Changing a nanobody against a bacterial UspA domain-containing protein

The target is a bacterial UspA domain-containing protein: MIPNIKSILYVSDIEDGSRPAFRMAVSLAKQYDASVTFLHVIVPMPDSVKVALQNTLSVETYAKMQSDGVSKLKEIIGERIDAFCSSELGNLEWAPKFETLIAQGAIHHEIIEAAARQGADMIVMGTRTHSATKQFFMGSTANKVMRYCDVPVLVVPLS

The starting nanobody, numbered sequentially like the target, is: QVQLQESGGGLVQAGGSLRLSCAVSGSNFKILFLDWYRQAPGKQRELVASLHNSGRTKYADSVKGRFTITRDNAKNTVYLQMNSLKPEDTAVYYCHADVLIGGLRDYSGDYWGQGTQVTVSS

Co-folded model of the target and the binder:
Amino acid sequence: MIPNIKSILYVSDIEDGSRPAFRMAVSLAKQYDASVTFLHVIVPMPDSVKVALQNTLSVETYAKMQSDGVSKLKEIIGERIDAFCSSELGNLEWAPKFETLIAQGAIHHEIIEAAARQGADMIVMGTRTHSATKQFFMGSTANKVMRYCDVPVLVVPLS
Amino acid sequence: QVQLQESGGGLVQAGGSLRLSCAVSGSNFKILFLDWYRQAPGKQRELVASLHNSGRTKYADSVKGRFTITRDNAKNTVYLQMNSLKPEDTAVYYCHADVLIGGLRDYSGDYWGQGTQVTVSS
Repeated sequence: MIPNIKSILYVSDIEDGSRPAFRMAVSLAKQYDASVTFLHVIVPMPDSVKVALQNTLSVETYAKMQSDGVSKLKEIIGERIDAFCSSELGNLEWAPKFETLIAQGAIHHEIIEAAARQGADMIVMGTRTHSATKQFFMGSTANKVMRYCDVPVLVVPLS
Repeated sequence: QVQLQESGGGLVQAGGSLRLSCAVSGSNFKILFLDWYRQAPGKQRELVASLHNSGRTKYADSVKGRFTITRDNAKNTVYLQMNSLKPEDTAVYYCHADVLIGGLRDYSGDYWGQGTQVTVSS
């Protein structure tokens, strides 16, 4: 009946200004004594780029380049996330158990699937406003996540 | 490109049943979710039922236990079985697909059917 929150999925685009959403996830993890999974979703290569490369390269070379490129990108992003978390958490007396997950695909779908696979009890994600009006927009990703997910979603406004 | 066509709507007495069908056609896509929405006059369109490609389902609270969403993989058709219908269920029902289009400019597409009217009389 009353939910027991022990696993929080934090979703980030890893852009400047994401700290308020990250800090909210850490604050909630402290309150619940919960772990945090830091998720970033890589958007795949556009079709026009894929077609150009396929027309220039052998099938085997193209497949290897795709596989190697994604693996390298995941490594680079993972290192950025680890450095960010160390910087934000390094001087805290308490920090949640953290792990990093990097997925590739349709952003909303990978968030929903990660939440299910990780057994997340809630999702924390940011959404950005238009600077001129300071209005809060529910972005298409957040709308789709709320549409399909089975767990609470906390959307944190970012400026 | 994906096309959706609903059928099976109509007039039914309260307590009755209807089965809506949605035929899905097209090429170069993978379905992530198949959904039924409804829109009553003057109201916003609302999610009624959702079917994930893993078989996982979700229902609006107002229809739980009465409505069932299923898919016939052989016919590439999604169904909404509506039992114990109430006048409050009167609406235009829309089939919707959230799809991954292979090699896409946008990595998910939203496709809608034209809608089919369901009217439940007292």

Every structure and every effect on binding here comes from computer prediction, not from measurement.

The first variant carries G103D in the nanobody's CDR3, and its predicted binding is stronger than that of the starting design. G103 used its backbone to hydrogen bond with target D47, whereas the aspartate only grazes target Q54. Nearby, nanobody D106 gains a salt bridge to target K50, so the benefit may be indirect. This variant becomes the reference, the best design so far and the basis for further changes.

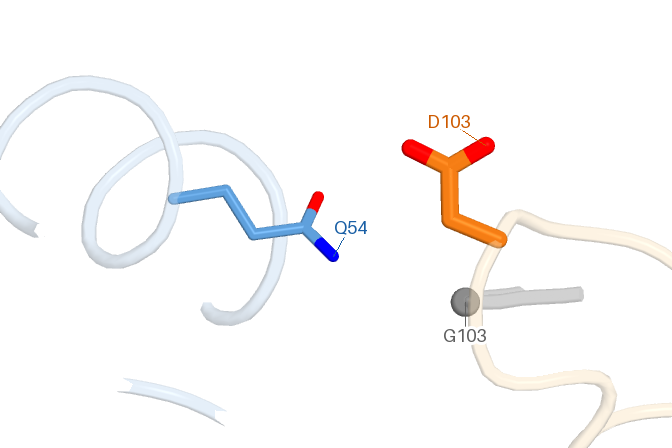
G103D near target Q54, with the old side chain in gray, the new one in orange and target residues in blue. Here and below, any dashes link polar atoms that lie close in one sampled model; the discussion ignores those that don't recur across predictions.

D98F, also in CDR3, is predicted to bind far worse. D98 hydrogen bonds to target H108, forms a salt bridge with K144 and rests against Y148. Phenylalanine can make neither polar interaction, a likely reason the variant has no reliable placement on the target.

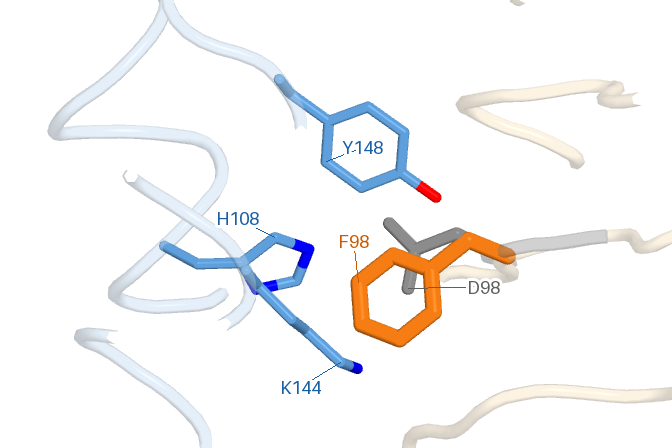
D98F overlaid on the earlier pose, with target H108, K144 and Y148.

In CDR2, S50G is computed to be highly unfavorable. The serine only brushes target Y148, yet without it the binding mode becomes uncertain. So light a contact does not explain the loss, though glycine might loosen the local backbone.

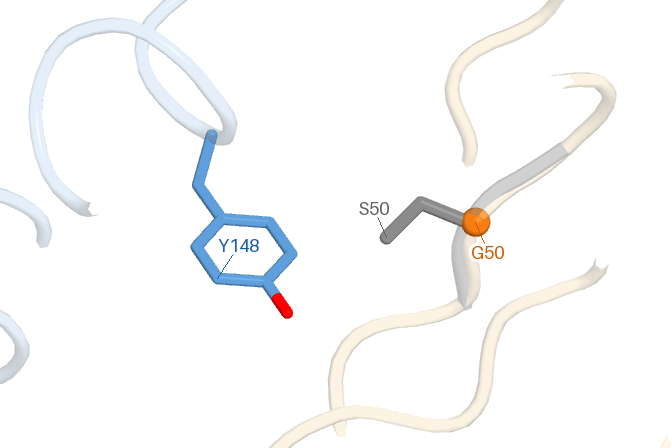
S50G overlaid on the earlier pose, with target Y148.

With D35L+D98H, predicted binding is much weaker. D35, in CDR1, lies against target Y148 and hydrogen bonds to it, which a leucine side chain cannot do. Histidine at 98 removes the negative charge facing target K144. No dependable complex emerges, and either change could be responsible.

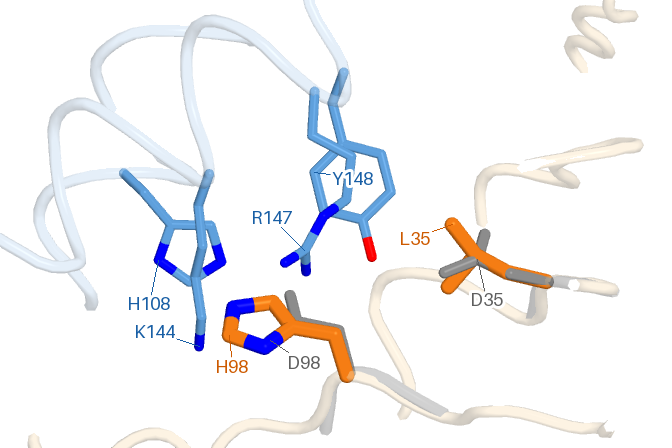
D35L+D98H overlaid on the earlier pose, with target H108, K144, R147 and Y148.

D35Y on its own is expected to reduce affinity sharply, and again the nanobody cannot be placed with confidence. Tyrosine can hydrogen bond, but its ring is probably too large for the space the short aspartate occupies beside target Y148.

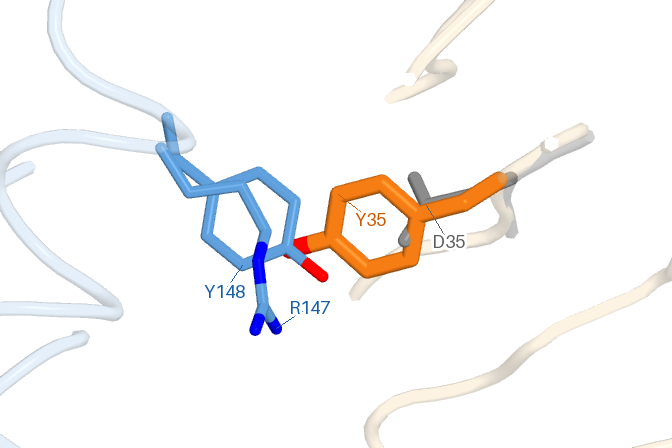
D35Y overlaid on the earlier pose, with target R147 and Y148.

The CDR2 change R56Q is predicted to bind worse. Arginine forms a salt bridge with E113 on a target helix, and with glutamine the pose is uncertain. A polar but neutral side chain seems a poor substitute for the positive charge.

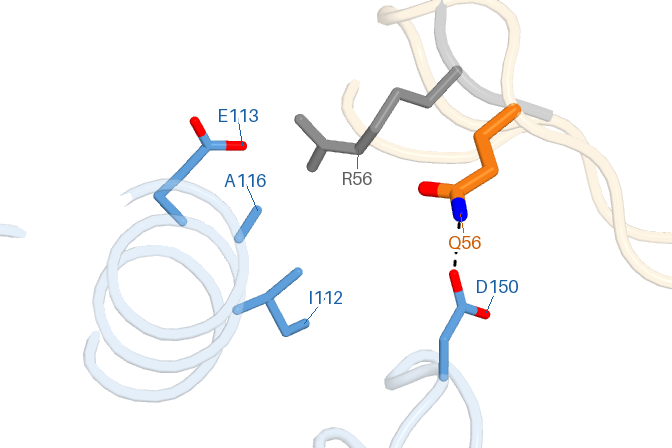
R56Q with target I112, E113, A116 and D150.

S50K+L104Y is computed to be very unfavorable and yields no trustworthy pose. Both original residues touch the target lightly, S50 at Y148 and L104, in CDR3, at Y62 and Q66. The larger replacements may crowd the interface, but their effects cannot be separated.

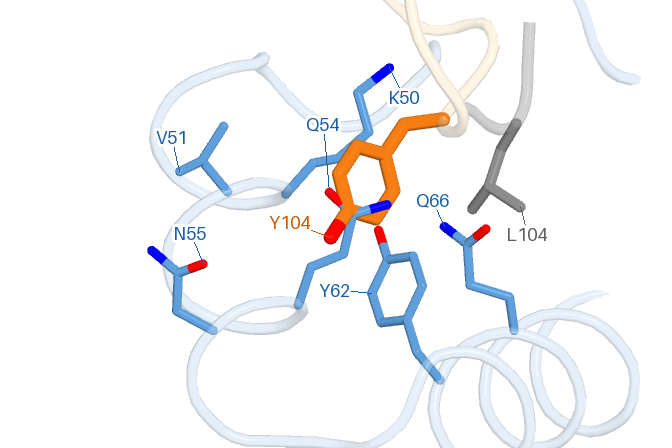
L104Y overlaid on the earlier pose, with target residues including Q54, Y62 and Q66.

Y107K, in CDR3, leaves predicted binding essentially unchanged. The tyrosine lies against target D47, and lysine turns that contact into a salt bridge. Meanwhile nanobody H52 loses its hydrogen bond to target H109, which may offset any gain. The reference keeps its tyrosine.

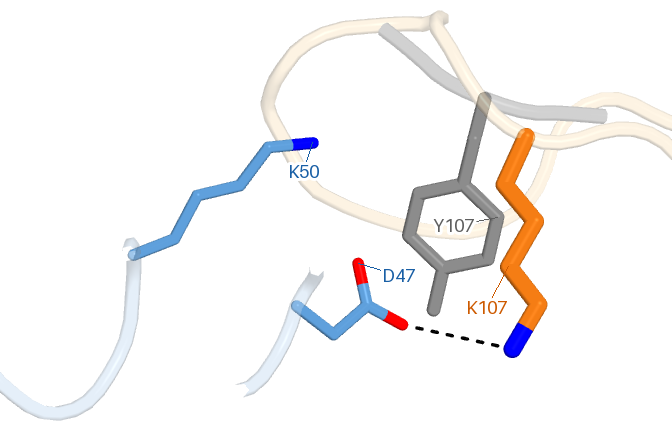
Y107K with target D47 and K50.

K58F, in CDR2, is expected to reduce affinity greatly. The lysine hydrogen bonds to the backbone of target R147 and C149, where a helix gives way to a loop. Exposed carbonyls at a helix end suit a positively charged donor. Phenylalanine offers them nothing, which may be why the pose becomes unreliable.

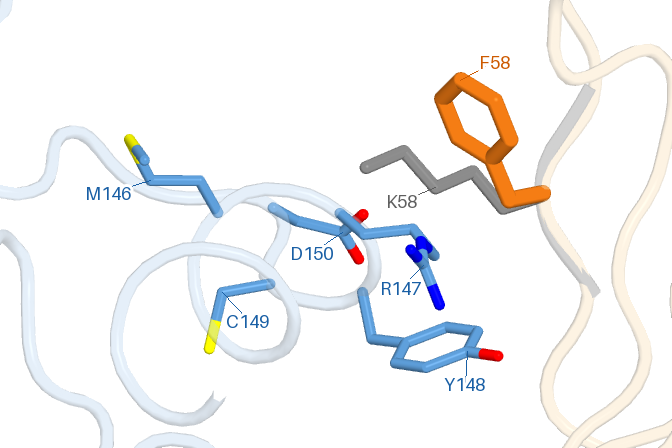
K58F overlaid on the earlier pose, with target R147, Y148, C149 and D150.

For the CDR3 pair L100P+R105G, predicted binding is stronger. A faint contact with target A106 passes from position 100 to 105, and neither P100 nor the old R105 holds a lasting one. The salt bridge from nanobody D106 to target K50 disappears. These contacts do not account for the gain, although proline and glycine could favor a different loop shape. Both changes join the reference.

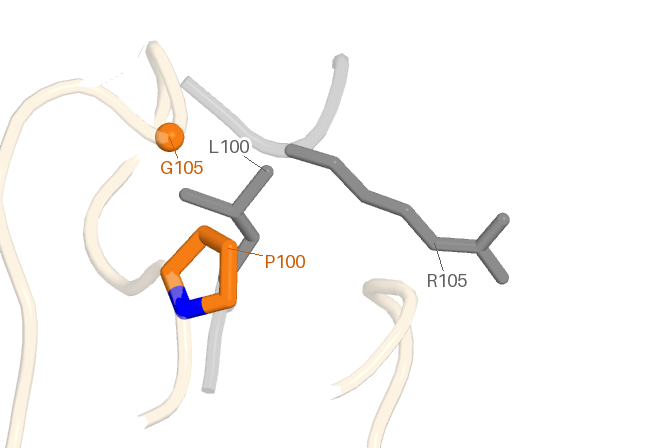
L100P+R105G, with no target residue near enough to be drawn.

F33I, in CDR1, is predicted to bind much worse. The phenylalanine ring sits against target I112 and Y148, a hydrophobic patch spanning neighboring helices. Isoleucine is also hydrophobic, but shorter and not flat. It probably fits the patch poorly, and no convincing complex results.

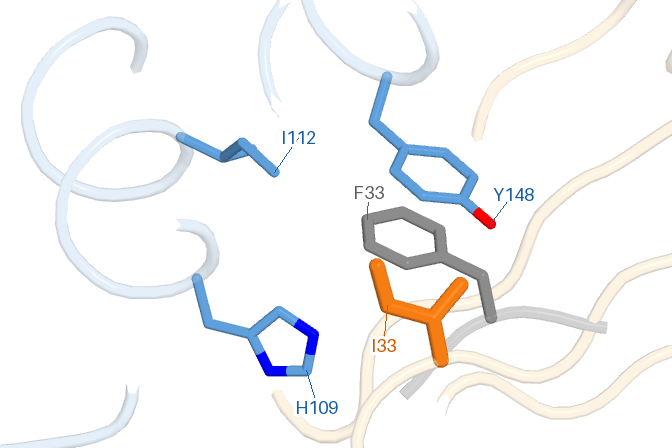
F33I with target H109, I112 and Y148.

L104E+D110Q is computed to be strongly unfavorable, leaving the binding mode unresolved. L104 now skims target V43 and P44, a nonpolar stretch ill suited to glutamate. D110, also in CDR3, forms salt bridges with target K144 and R147 that neutral glutamine cannot keep. Either change could explain the drop.

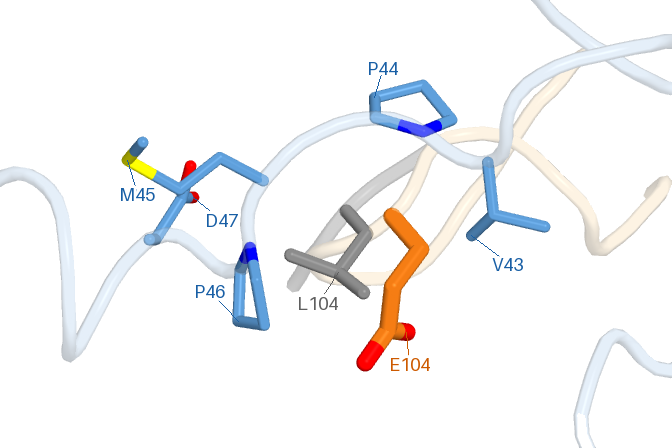
L104E with target V43, P44, M45, P46 and D47.

Predicted binding is far weaker with F33L+D103S. Serine removes a negative charge that sits close to target D47, which in principle could help, while leucine takes the aromatic ring away from target I112 and Y148. The variant finds no credible pose. Given F33I, the missing ring is a plausible cause, though this pair does not isolate it.

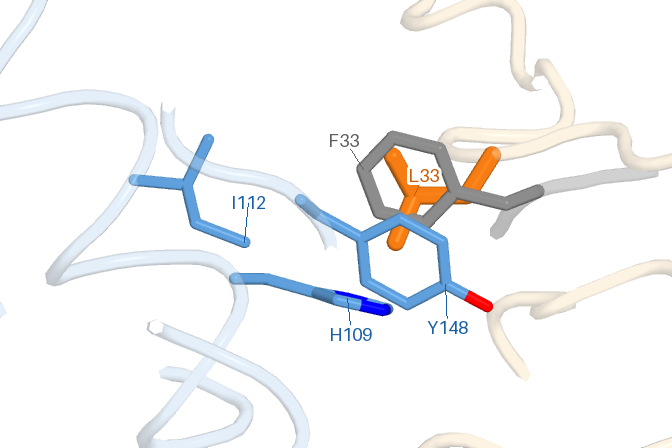
F33L with target H109, I112 and Y148.

F33V+S108G is also predicted to bind far worse, with no dependable placement. Valine offers even less surface to target I112 and Y148, and glycine removes the hydroxyl of S108, a CDR3 residue that hydrogen bonds to target K144. The blame cannot be divided, but every variant with an aliphatic residue at 33 has fared badly.

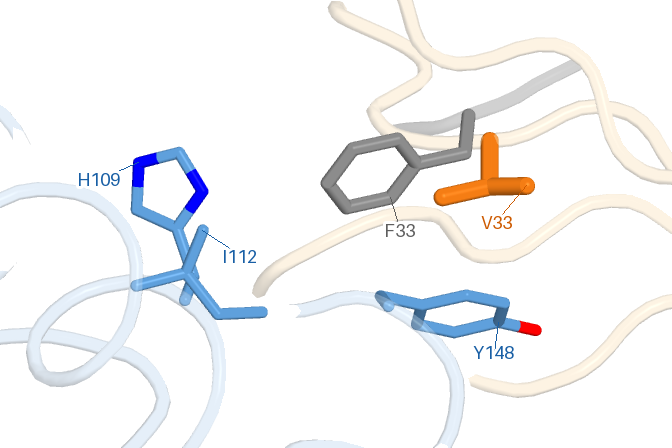
F33V with target H109, I112 and Y148.

H52F, in CDR2, is expected to enhance affinity. It trades histidine's hydrogen bond with target H109 for contact with I112 and Y148, suggesting that this patch welcomes more nonpolar surface. Nanobody D106 also gains a backbone-to-backbone hydrogen bond with target I107, and S108 gains a hydrogen bond to target H108. In exchange, framework residue Y37 loses its bond to target R147, and D98 its contact with Y148. H52F is carried forward.

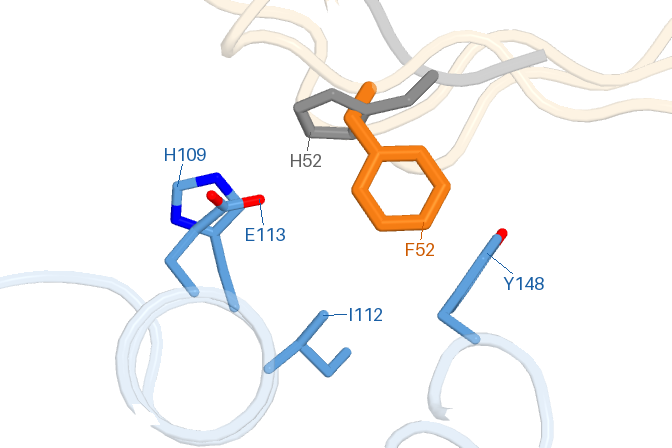
H52F with target H109, I112, E113 and Y148.

K30R+P100Q is computed to be very unfavorable. Neither residue at CDR1 position 30 stays in touch with the target, and Q100 only grazes target A106. Nanobody F33 and F52 pick up contacts with target H108 and E113, respectively, but S50 comes away from Y148, and the new bonds from nanobody D106 and S108 vanish. Perhaps proline was holding CDR3 in shape, although K30R may also contribute.

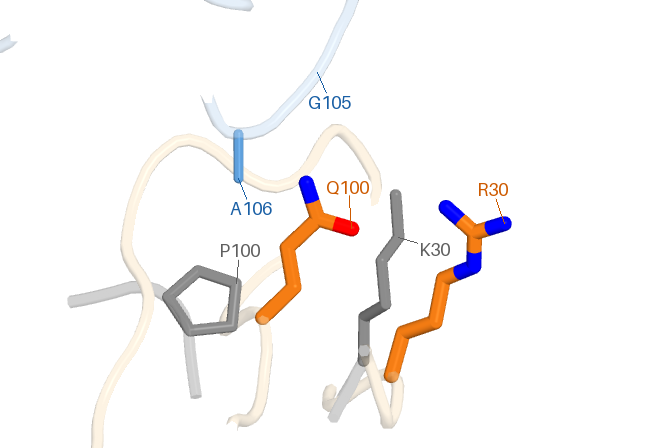
K30R+P100Q with target G105 and A106.

N53D+D106G is predicted to bind better. In CDR2, N53 only brushed target H109, whereas D53 presses against it and forms a hydrogen bond, despite the like charge of target E113 nearby. G106 gives up side-chain contact with target V43 and I107 but keeps the backbone bond to I107. Nanobody Y37 regains its bond to target R147, and G102 pairs backbone to backbone with target D47, while F52 loses contact with I112. The new hydrogen bonds may outweigh the lost packing, but neither change can take sole credit. Both enter the reference.

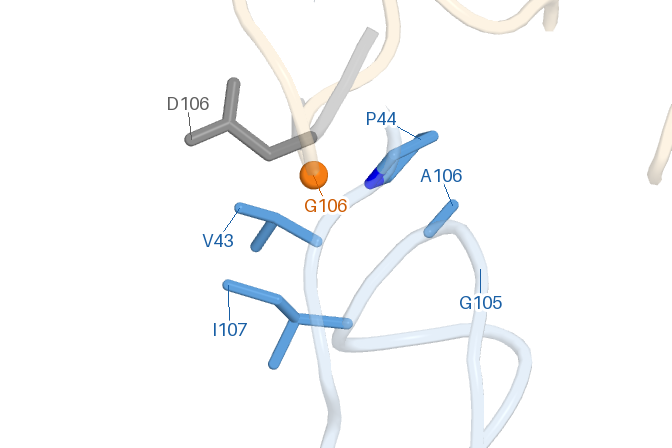
D106G with target V43, P44, G105, A106 and I107.

S54T+D110K is expected to reduce affinity steeply, and its pose is unreliable. S54, in CDR2, has only marginal contact with target E113, and threonine adds just a methyl group. D110K replaces the salt bridges to target K144 and R147 with a like charge, making it the likelier cause, though it is not tested alone.

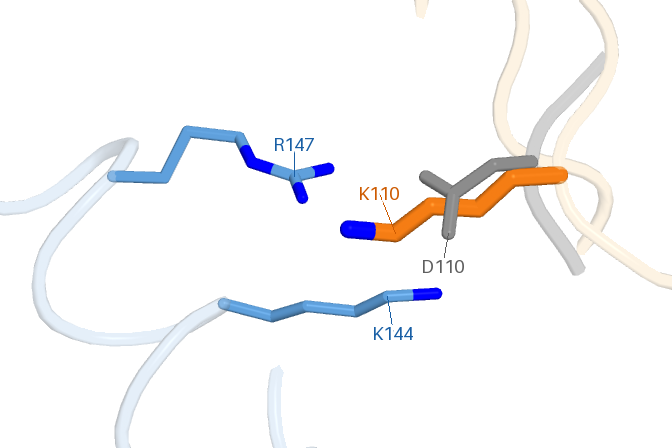
D110K overlaid on the earlier pose, with target K144 and R147.

The best design overall combines H52F+N53D+L100P+G103D+R105G+D106G. It is predicted to bind far better than the starting nanobody, with a confidently modelled interface, and its sequence is: QVQLQESGGGLVQAGGSLRLSCAVSGSNFKILFLDWYRQAPGKQRELVASLFDSGRTKYADSVKGRFTITRDNAKNTVYLQMNSLKPEDTAVYYCHADVPIGDLGGYSGDYWGQGTQVTVSS

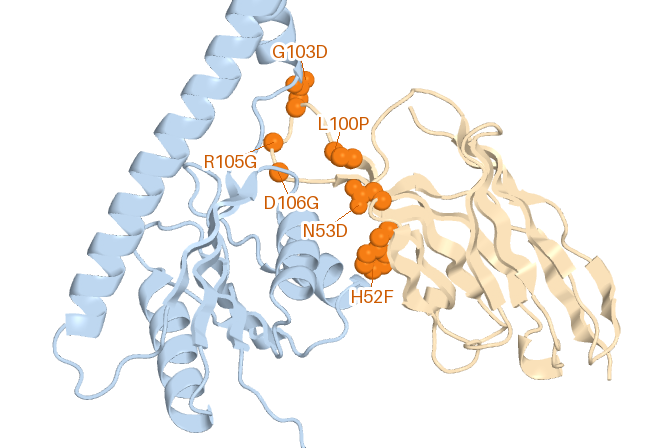
The final complex, with the target in pale blue, the nanobody in pale orange and the side chains that differ from the start as orange spheres.

Against this target, the predictions favor an interface built around its Y148 and the neighboring helical residues H109 and I112. The nanobody does best with aromatic rings at 33 and 52, and with small polar residues, D35 and S50, beside that tyrosine. Nanobody L32 and D53 cover target H109, and Y37 hydrogen bonds to target R147.

Around this core, the predictions favor complementary charges. Nanobody D98 and D110 face the target's basic K144 and R147, supported by a hydrogen bond from S108. Nanobody R56 pairs with target E113, while K58 bonds to the backbone of target R147 and C149 and forms a salt bridge with D150.

In CDR3, the favored loop has proline at 100 and glycine at 105 and 106, although these arrived in paired changes. The backbones of nanobody G102 and G106 bond to target D47 and I107, and D103 ends up against target P46, hydrogen bonding to D47 and S48.

The predictions argue against aliphatic residues at 33, bulk at 35, glycine at 50 and loss of the charges at 56, 58 and 98. Removing or reversing the charge at 110 also looks risky, though that evidence comes only from pairs.